The target was UPF0235 protein HY329_02040, a bacterial protein, and the binder was a nanobody.

Target sequence: MTAHLDVRVQPGAKRESVTAQPDGSLRVSVRAPALEGRANRAVEELLAKTLGIPRSRVRIIRGESARQKVVEVETLDAEECLRRIGS

Starting nanobody: DVQLVESGGGLVNPGGSLRLSCAASGRTISTYAMGWFRQAPGKEREFVVAISSSGMTDDAVSLEGRFTISRDNAKNTVYLQINSLRPEDTAVYYCASIRRPGSFGFDRPSDYAYWGQGTLVTVSS

This is the structural model for those sequences.
């Protein structure tokens, strides 16, 4: 199973969070700045922690420099991802 | 032939604003994603902003929301609004049109088939 999640990222945030939106997309805030890939790594780490899966199963596949990203999650489908985020 | 022509570049003071235009011909821009990229001296071309065919916009996270894309379908033209200009924004700005409809993600130059010649923005230091 593989999920592709639409994510909008806020780097440099005071507080970290992962929030599901009504349309099934995610808002992800990380403390890491938008510098040298730091925010991207923090997004992958935070999502893996939030989903309760190994970091290696979470990867940004599109939008590496953009606020809008596509994140690939292995071993879960999108419904299960949203269920875990909403819990 | 698809052609993109940028205009509106020039010399501006730090903290200022500038609006760039990109007039398109040979393609109806309302049905394609359009993007702005920039290239500073000695650096690689980098993503600035994009607008999808549905009108959704995206921007480079490193630019802190200072750049806004808009589209006027009646004029077949896209715009780049640049606010709070900084010396590091000095670059040649390029308008681009997506290669294929239905692409996901817009920040890769390789996804774009048509490019303008660029317009130079210089921010005094």
């Amino acid at each position: 199973m593989t999920a592709h999640l639409d994510v909008r990222v806020q780097p440099g945030a005071k507080r970290e969070s992962v929030t599901a939106q009504p349309d099934g997309s995610l808002r992800v805030s990380v403390r890491a700045p938008a510098l040298e890939g730091r925010a991207n790594r923090a997004v992958e780490e935070l999502l893996a922690k939030t989903l309760g899966i190994p970091r290696s199963r979470v990867r940004i596949i599109r939008g590496e420099s953009a606020r809008q990203k596509v994140v690939e999650v292995e071993t879960l489908d999108a419904e299960e991802c949203l269920r875990r985020i909403g819990s | 032939d698809v052609q993109l022509v940028e205009s509106g570049g020039g010399l501006v003071n730090p903290g200022g604003s500038l609006r760039l235009s990109c007039a398109a011909s040979g393609r109806t821009i309302s049905t394609y994603a359009m993007g702005w990229f920039r290239q500073a001296p000695g650096k690689e071309r980098e993503f600035v902003v994009a607008i999808s065919s549905s009108g959704m916009t995206d921007d480079a996270v490193s630019l802190e929301g200072r750049f806004t894309i808009s589209r006027d379908n009646a004029k077949n033209t896209v715009y780049l609004q640049i606010n709070s200009l900084r010396p590091e924004d000095t670059a040649v700005y390029y308008c681009a049109s997506i290669r294929r409809p239905g692409s996901f993600g817009f920040d890769r130059p390789s996804d774009y088939a048509y490019w303008g010649q660029g317009t130079l923005v210089t921010v005094s230091s």

The site centred on the target's stretch from Arg62 to Val70, where a loop, Gly63 to Arg67, joined two strands, with Arg8, Pro11 and Ala34 nearby. Numbering ran sequentially along each chain, not by an antibody scheme. Every structure and every effect on binding here was computed, not measured.

## Round 1

Three nanobody edits came together: aspartate 59 to asparagine, phenylalanine 104 to leucine and glycine 105 to leucine. Asp59, in CDR2, had a salt bridge and a backbone hydrogen bond with the target's Arg67. In CDR3, Phe104 grazed target Arg62, to which the Gly105 backbone was hydrogen bonded.

The variant was predicted to bind more weakly and had no reliable pose. Lost charge or crowding might have been responsible.

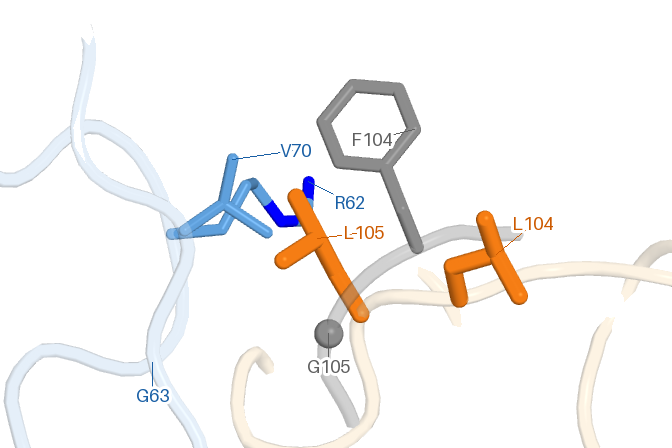
Phenylalanine 104 and glycine 105 to leucine, overlaid on the earlier pose, with old side chains gray, new ones orange and target Arg62, Gly63 and Val70 blue. Throughout, dashed lines are the polar contacts of just the one model drawn; only those that persist from model to model count as bonds in the text.

## Round 2

Next came arginine 108 to threonine, in CDR3. Arg108 formed a salt bridge with the target's Glu64 and a hydrogen bond to its Ile61 backbone, while lying near the like-charged Arg62.

This was expected to hurt, and the pose became uncertain. Short, neutral threonine presumably could not replace the pairing with Glu64.

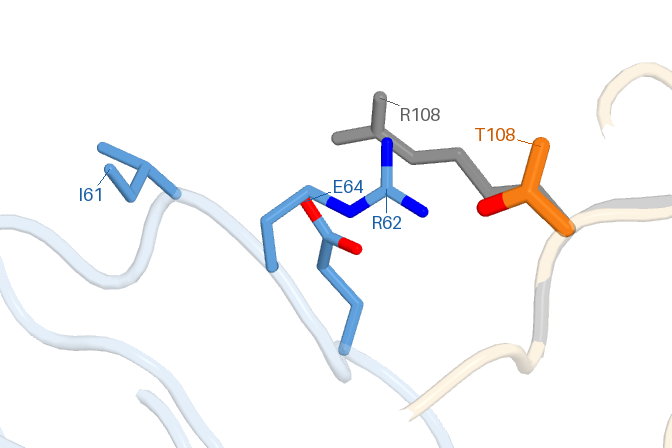
Arginine 108 to threonine, overlaid on the earlier pose, beside target Ile61, Arg62 and Glu64.

## Round 3

The edit was isoleucine 98 to aspartate, at a CDR3 position with no steady hold on the target.

The modelled interface improved, making this the best design so far. Asp98 made no lasting contact either, and Arg108 lost its salt bridge to target Glu64, so the contacts did not explain the gain.

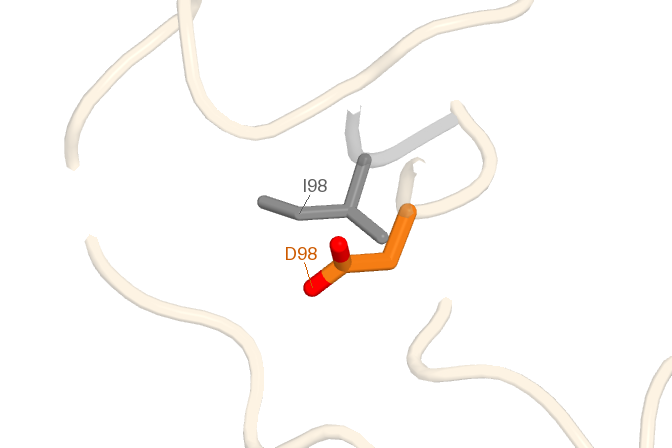
Isoleucine 98 to aspartate, with no target residue near enough to draw.

## Round 4

With Asp98 carried forward, aspartate 59 to serine was paired with phenylalanine 104 to leucine. Asp59 still held the target's Arg67, and Phe104 now rested against its Gln68.

The pair was predicted to weaken binding, leaving no dependable pose. Serine could not form a salt bridge, though the leucine may also have contributed.

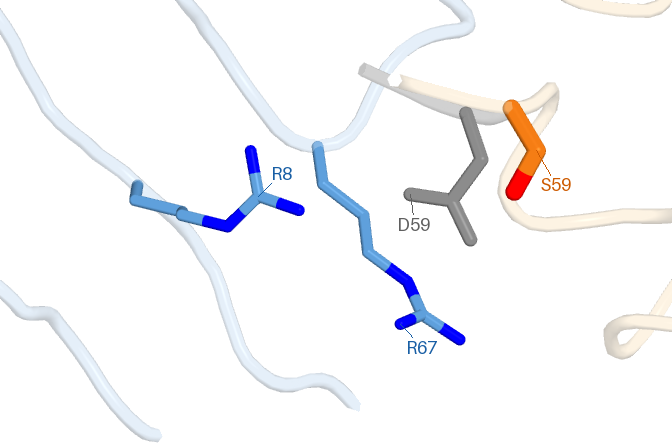
Aspartate 59 to serine, near target Arg8 and Arg67.

## Round 5

In CDR2, the edit was threonine 57 to serine. Thr57 only brushed the target's Arg8.

The result was expected to be a much weaker binder, with no trustworthy pose. So faint a contact did not account for that; perhaps threonine's branched side chain helped shape CDR2.

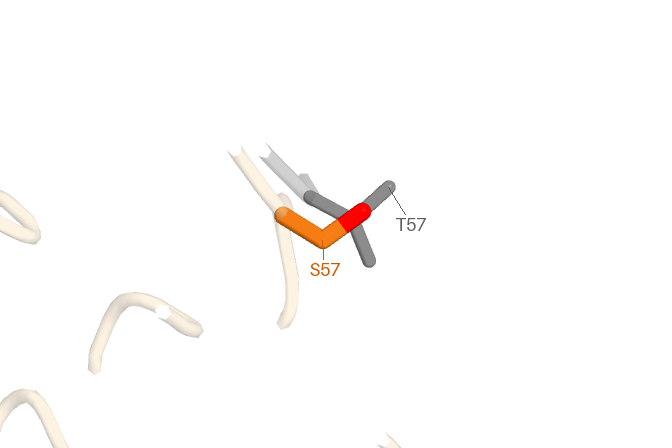
Threonine 57 to serine, with no target residue within drawing range.

## Round 6

Aspartate 58 to glycine came with phenylalanine 104 to histidine. Asp58, in CDR2, hydrogen bonded to the backbone of target Arg67 and Gln68, and both old side chains lay against Gln68.

The modelled interface deteriorated sharply, and the nanobody could not be placed with confidence. Glycine had no side chain to make those bonds, but its effect could not be separated from the histidine's.

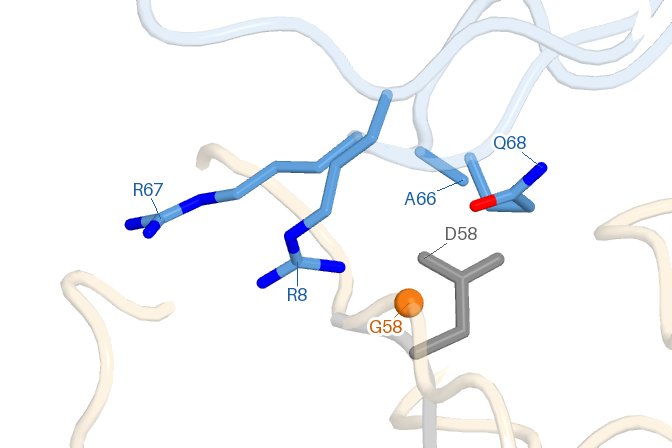
Aspartate 58 to glycine, beside target Arg8, Ala66, Arg67 and Gln68.

## Round 7

This round combined aspartate 58 to phenylalanine, phenylalanine 106 to methionine and aspartate 107 to glutamate. Asp58 bonded to the target's backbone, and Phe106, in CDR3, leaned on its Arg62. Asp107 sat against target Gly63 and Ala66, hydrogen bonding to Ser65 and to the backbone from Glu64 to Ala66.

Together they were predicted to weaken binding greatly, and no clear pose emerged. Glutamate kept the charge but may have been too long for the loop, although any of the edits could have mattered.

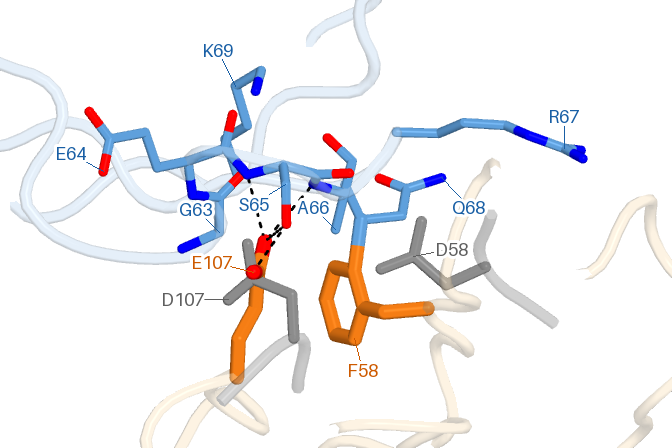
Aspartate 107 to glutamate and aspartate 58 to phenylalanine, along target Gly63 to Lys69.

## Round 8

Aspartate 58 to leucine and phenylalanine 106 to glutamine replaced the side chains that met the target's Arg67–Gln68 backbone and its Arg62, respectively.

The variant was predicted to bind far more weakly, without a settled pose. Leucine could not make side-chain hydrogen bonds and glutamine lacked a ring, so either was a plausible cause.

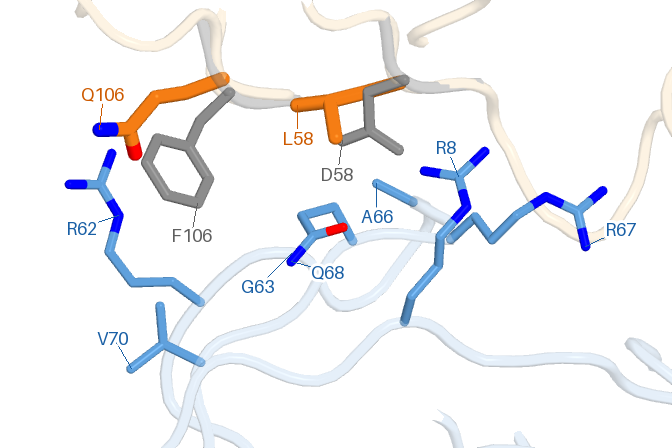
Aspartate 58 to leucine and phenylalanine 106 to glutamine, overlaid on the earlier pose, near target Arg62, Arg67 and Gln68.

## Round 9

Aspartate 59 to leucine was tried alone, at the residue paired with the target's Arg67 through both charge and backbone.

It was expected to hurt, and the pose was unreliable. Leucine could in principle keep a backbone hydrogen bond, so the missing salt bridge was the likelier cause.

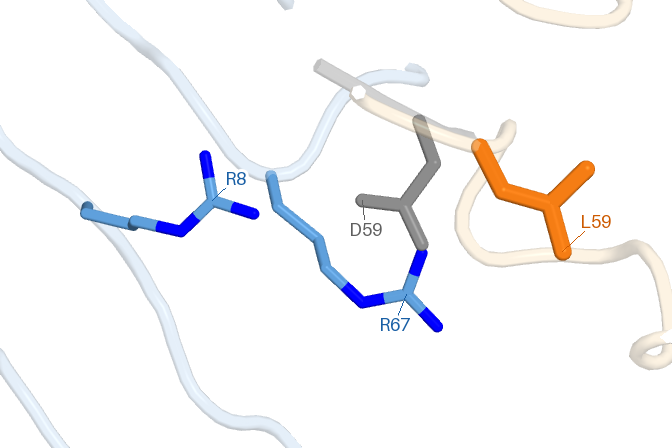
Aspartate 59 to leucine, near target Arg8 and Arg67.

## Round 10

Another single edit was aspartate 107 to histidine, where the nanobody bonded to the target's loop from Glu64 to Ala66.

Predicted binding weakened greatly, and no convincing pose remained. A compact carboxylate is well suited to accepting hydrogen bonds from backbone NH groups, and the bulkier ring probably could not imitate it.

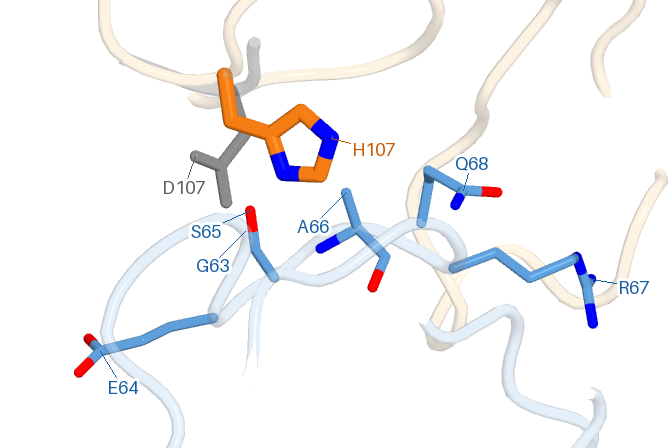
Aspartate 107 to histidine, overlaid on the earlier pose, beside target Gly63 to Gln68.

## Round 11

Aspartate 58 to asparagine accompanied aspartate 107 to tryptophan. Both aspartates gripped the target's backbone, the first at Arg67 and Gln68, the second from Glu64 to Ala66.

This was expected to be a far weaker binder, and its placement was uncertain. Given round 10, a large ring at 107 could have been enough, leaving the asparagine's effect unknown.

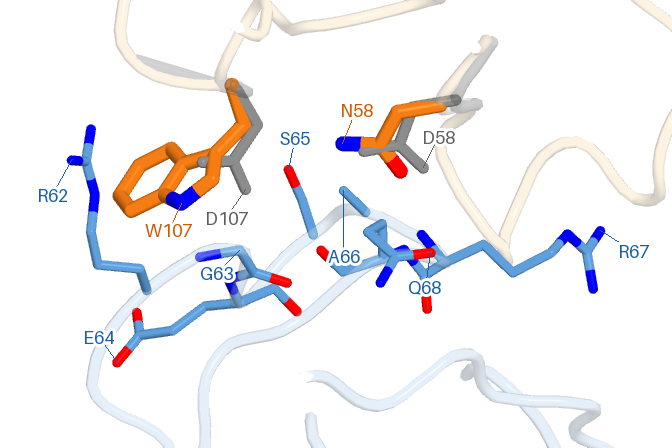
Aspartate 107 to tryptophan and aspartate 58 to asparagine, overlaid on the earlier pose, along target Arg62 to Gln68.

## Round 12

The same backbone-binding residues changed again: aspartate 58 to tryptophan and aspartate 107 to histidine.

The modelled interface deteriorated badly, with no credible pose. His107 had already produced a large drop alone, so little could be inferred about Trp58.

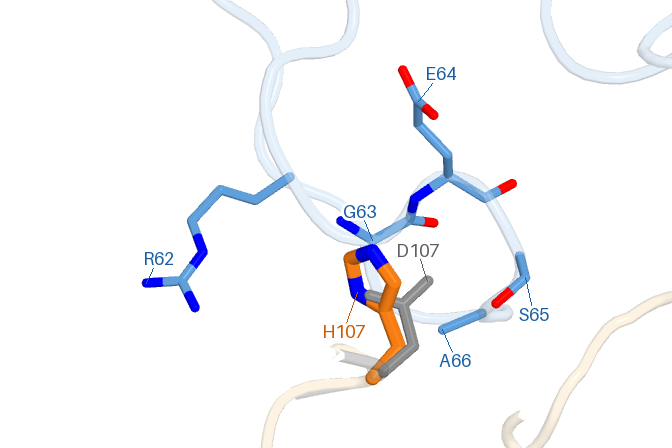
Aspartate 107 to histidine, overlaid on the earlier pose, beside target Arg62 to Ala66.

## Round 13

Aspartate 107 to asparagine kept the size of the side chain bonded to the target's loop while removing its charge.

Even this was predicted to weaken binding severely, and the pose was unresolved. Shape alone seemed insufficient: asparagine swaps an accepting oxygen for a donating NH2, and the loop probably needed the full carboxylate.

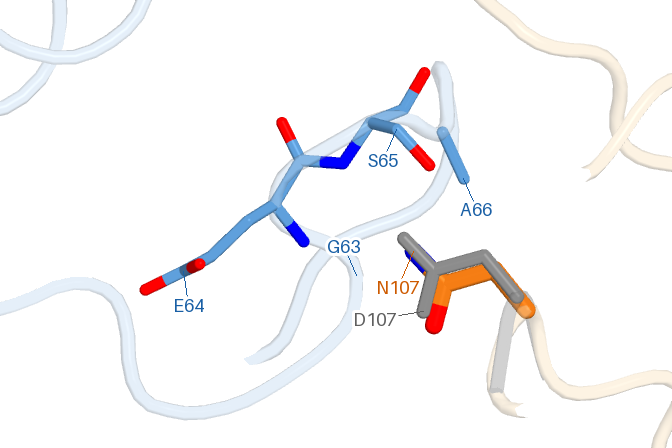
Aspartate 107 to asparagine, overlaid on the earlier pose, beside target Gly63 to Ala66.

## Round 14

Two CDR2 edits were combined, methionine 56 to isoleucine and aspartate 58 to asparagine. Met56 had no stable target contact, while Asp58 bonded to the backbone of target Arg67 and Gln68 and rested on Gln68.

The variant was predicted to bind much more tightly and became the best design so far. Asn58 kept those contacts, and Ile56 stayed clear of the target. Elsewhere, Phe106 gained packing against target Lys69, and Arg108 recovered its salt bridge with Glu64. Position 58 apparently needed no charge, which pointed to Trp107 as the problem in round 11, but neither edit here could be credited alone.

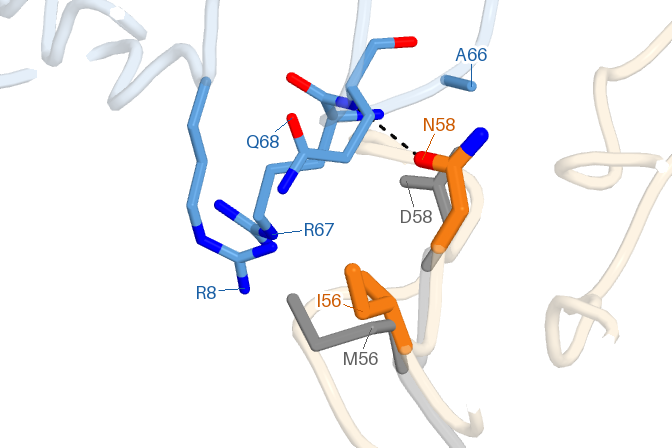
Aspartate 58 to asparagine and methionine 56 to isoleucine, with target Arg8, Ala66, Arg67 and Gln68.

## Round 15

On that design came isoleucine 29 to valine, phenylalanine 106 to tryptophan and arginine 108 to lysine. Ile29, in CDR1, had no steady target contact. Phe106 lay against the target's Arg62, Lys69 and Val70. Arg108 paired with its Glu64, bonded to its Ile61 backbone and sat near its Arg62.

The modelled interface improved, and all three edits joined the best design so far. Trp106 kept the old packing and extended it to target Gly63 and Gln68. Lys108 retained the salt bridge, losing both the Ile61 bond and the closeness to Arg62, while Val29 stayed off the interface. Asp107 also no longer lay close to the like-charged Glu64. Broader packing and less repulsion might both have helped.

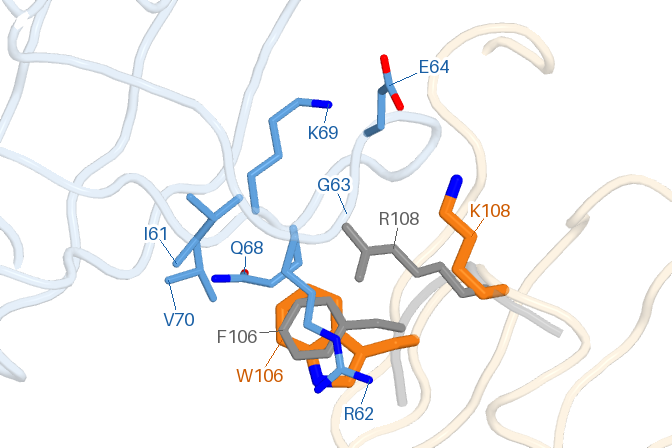
Phenylalanine 106 to tryptophan and arginine 108 to lysine, among target Arg62, Glu64, Gln68, Lys69 and Val70.

## Round 16

Aspartate 59 to asparagine returned, now with phenylalanine 104 to tyrosine. Asp59 was still paired with target Arg67, and Phe104 rested on target Gln68.

The pair was expected to hurt. Tyr104 kept its contact, and the nanobody's Val61 gained packing against target Pro11 and Ser65. Asn59 preserved the backbone bond but lost the salt bridge, the likely cost in light of round 9.

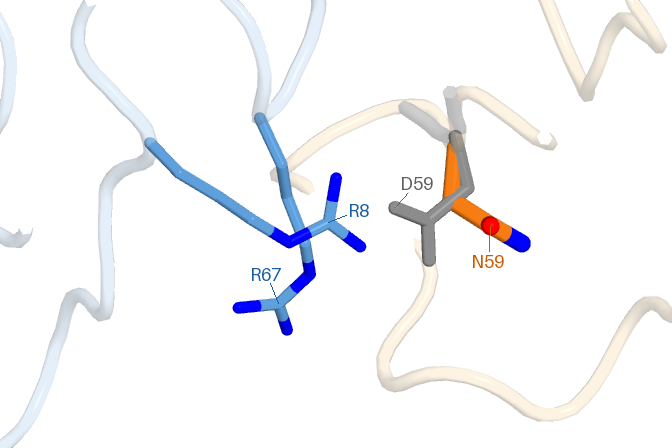
Aspartate 59 to asparagine, near target Arg8 and Arg67.

## Round 17

Phenylalanine 104 to histidine came with tryptophan 106 to glutamate. Phe104 touched the target's Gln68, and Trp106 covered its Arg62, Gly63 and Gln68 to Val70.

The variant was predicted to bind more weakly. His104 merely skimmed target Arg62. Glu106 formed a salt bridge with that arginine, but the nanobody's Asp111 lost its own. New contacts from Thr57 to target Gln68 and Val61 to target Pro11 apparently did not make up for the vanished aromatic packing.

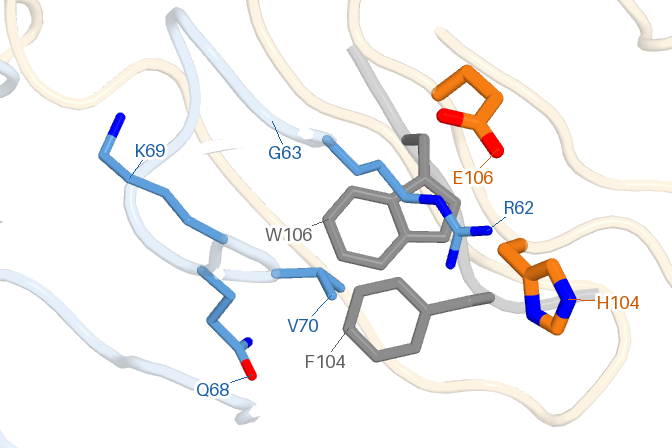
Tryptophan 106 to glutamate and phenylalanine 104 to histidine, near target Arg62, Gly63 and Gln68 to Val70.

## Round 18

The edits were phenylalanine 104 to tryptophan and aspartate 107 to asparagine. Phe104 lay on target Gln68, and Asp107 hydrogen bonded to target Glu64 and Ser65.

A much weaker binder was expected, with no secure pose. This echoed round 13, so Asn107 was probably sufficient to explain it.

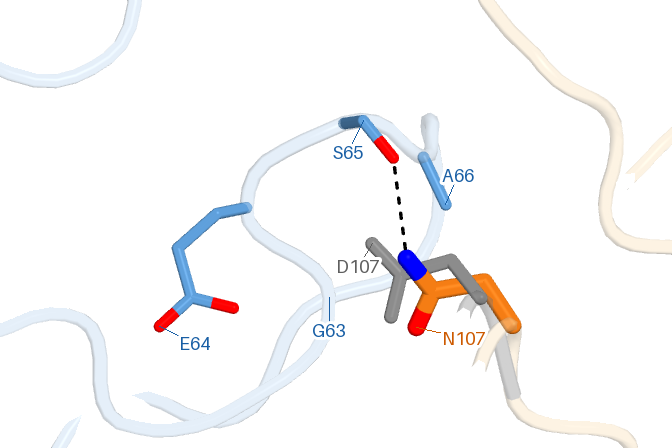
Aspartate 107 to asparagine, beside target Gly63 to Ala66.

## Round 19

Asparagine 58 to histidine was combined with aspartate 107 to methionine. Asn58 rested on the target's Gln68 and bonded to its backbone, while Asp107 held the target's loop.

The modelled interface deteriorated steeply, and no firm pose was found. Methionine could not reproduce the carboxylate's hydrogen bonds, a likely cause, though histidine may have added to the loss.

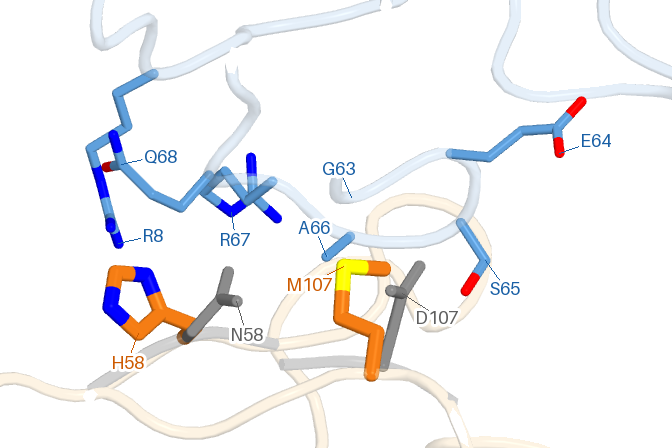
Aspartate 107 to methionine and asparagine 58 to histidine, overlaid on the earlier pose, near target Arg8 and Gly63 to Gln68.

## What the target wants

The best design overall came from round 15 and carried Val29, Ile56, Asn58, Asp98, Trp106 and Lys108. It had a confidently modelled interface and was predicted to bind far more tightly than the start.

Final nanobody: DVQLVESGGGLVNPGGSLRLSCAASGRTVSTYAMGWFRQAPGKEREFVVAISSSGITNDAVSLEGRFTISRDNAKNTVYLQINSLRPEDTAVYYCASDRRPGSFGWDKPSDYAYWGQGTLVTVSS

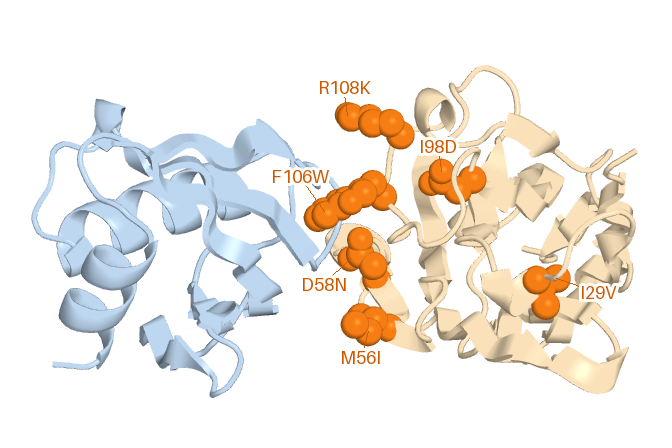
The final complex, with the target pale blue, the nanobody pale orange and side chains that differ from the start as orange spheres.

Above all, the predictions favored aspartate at nanobody position 107, bonded to the target's loop at Glu64 and Ser65. They also favored a small hydrogen-bonding side chain at 58 for the Gln68 backbone and a large aromatic at 106, spanning target Arg62, Gly63 and Gln68 to Val70, though both rested on combined edits. Complementary charges completed the pattern: Asp59 for target Arg67, Lys108 or Arg108 for Glu64, and Asp111 for Arg62. Phe104 on target Gln68, framework Phe47 on Ala66 and framework Val61 against Ala34, Ser65 and Arg67 supplied further contact.

The predictions argued against replacing Asp107, even with asparagine, removing the charge at 59 or 108, or trading the ring at 106 for a redundant salt bridge. They also favored keeping Thr57, despite how little it touched the target.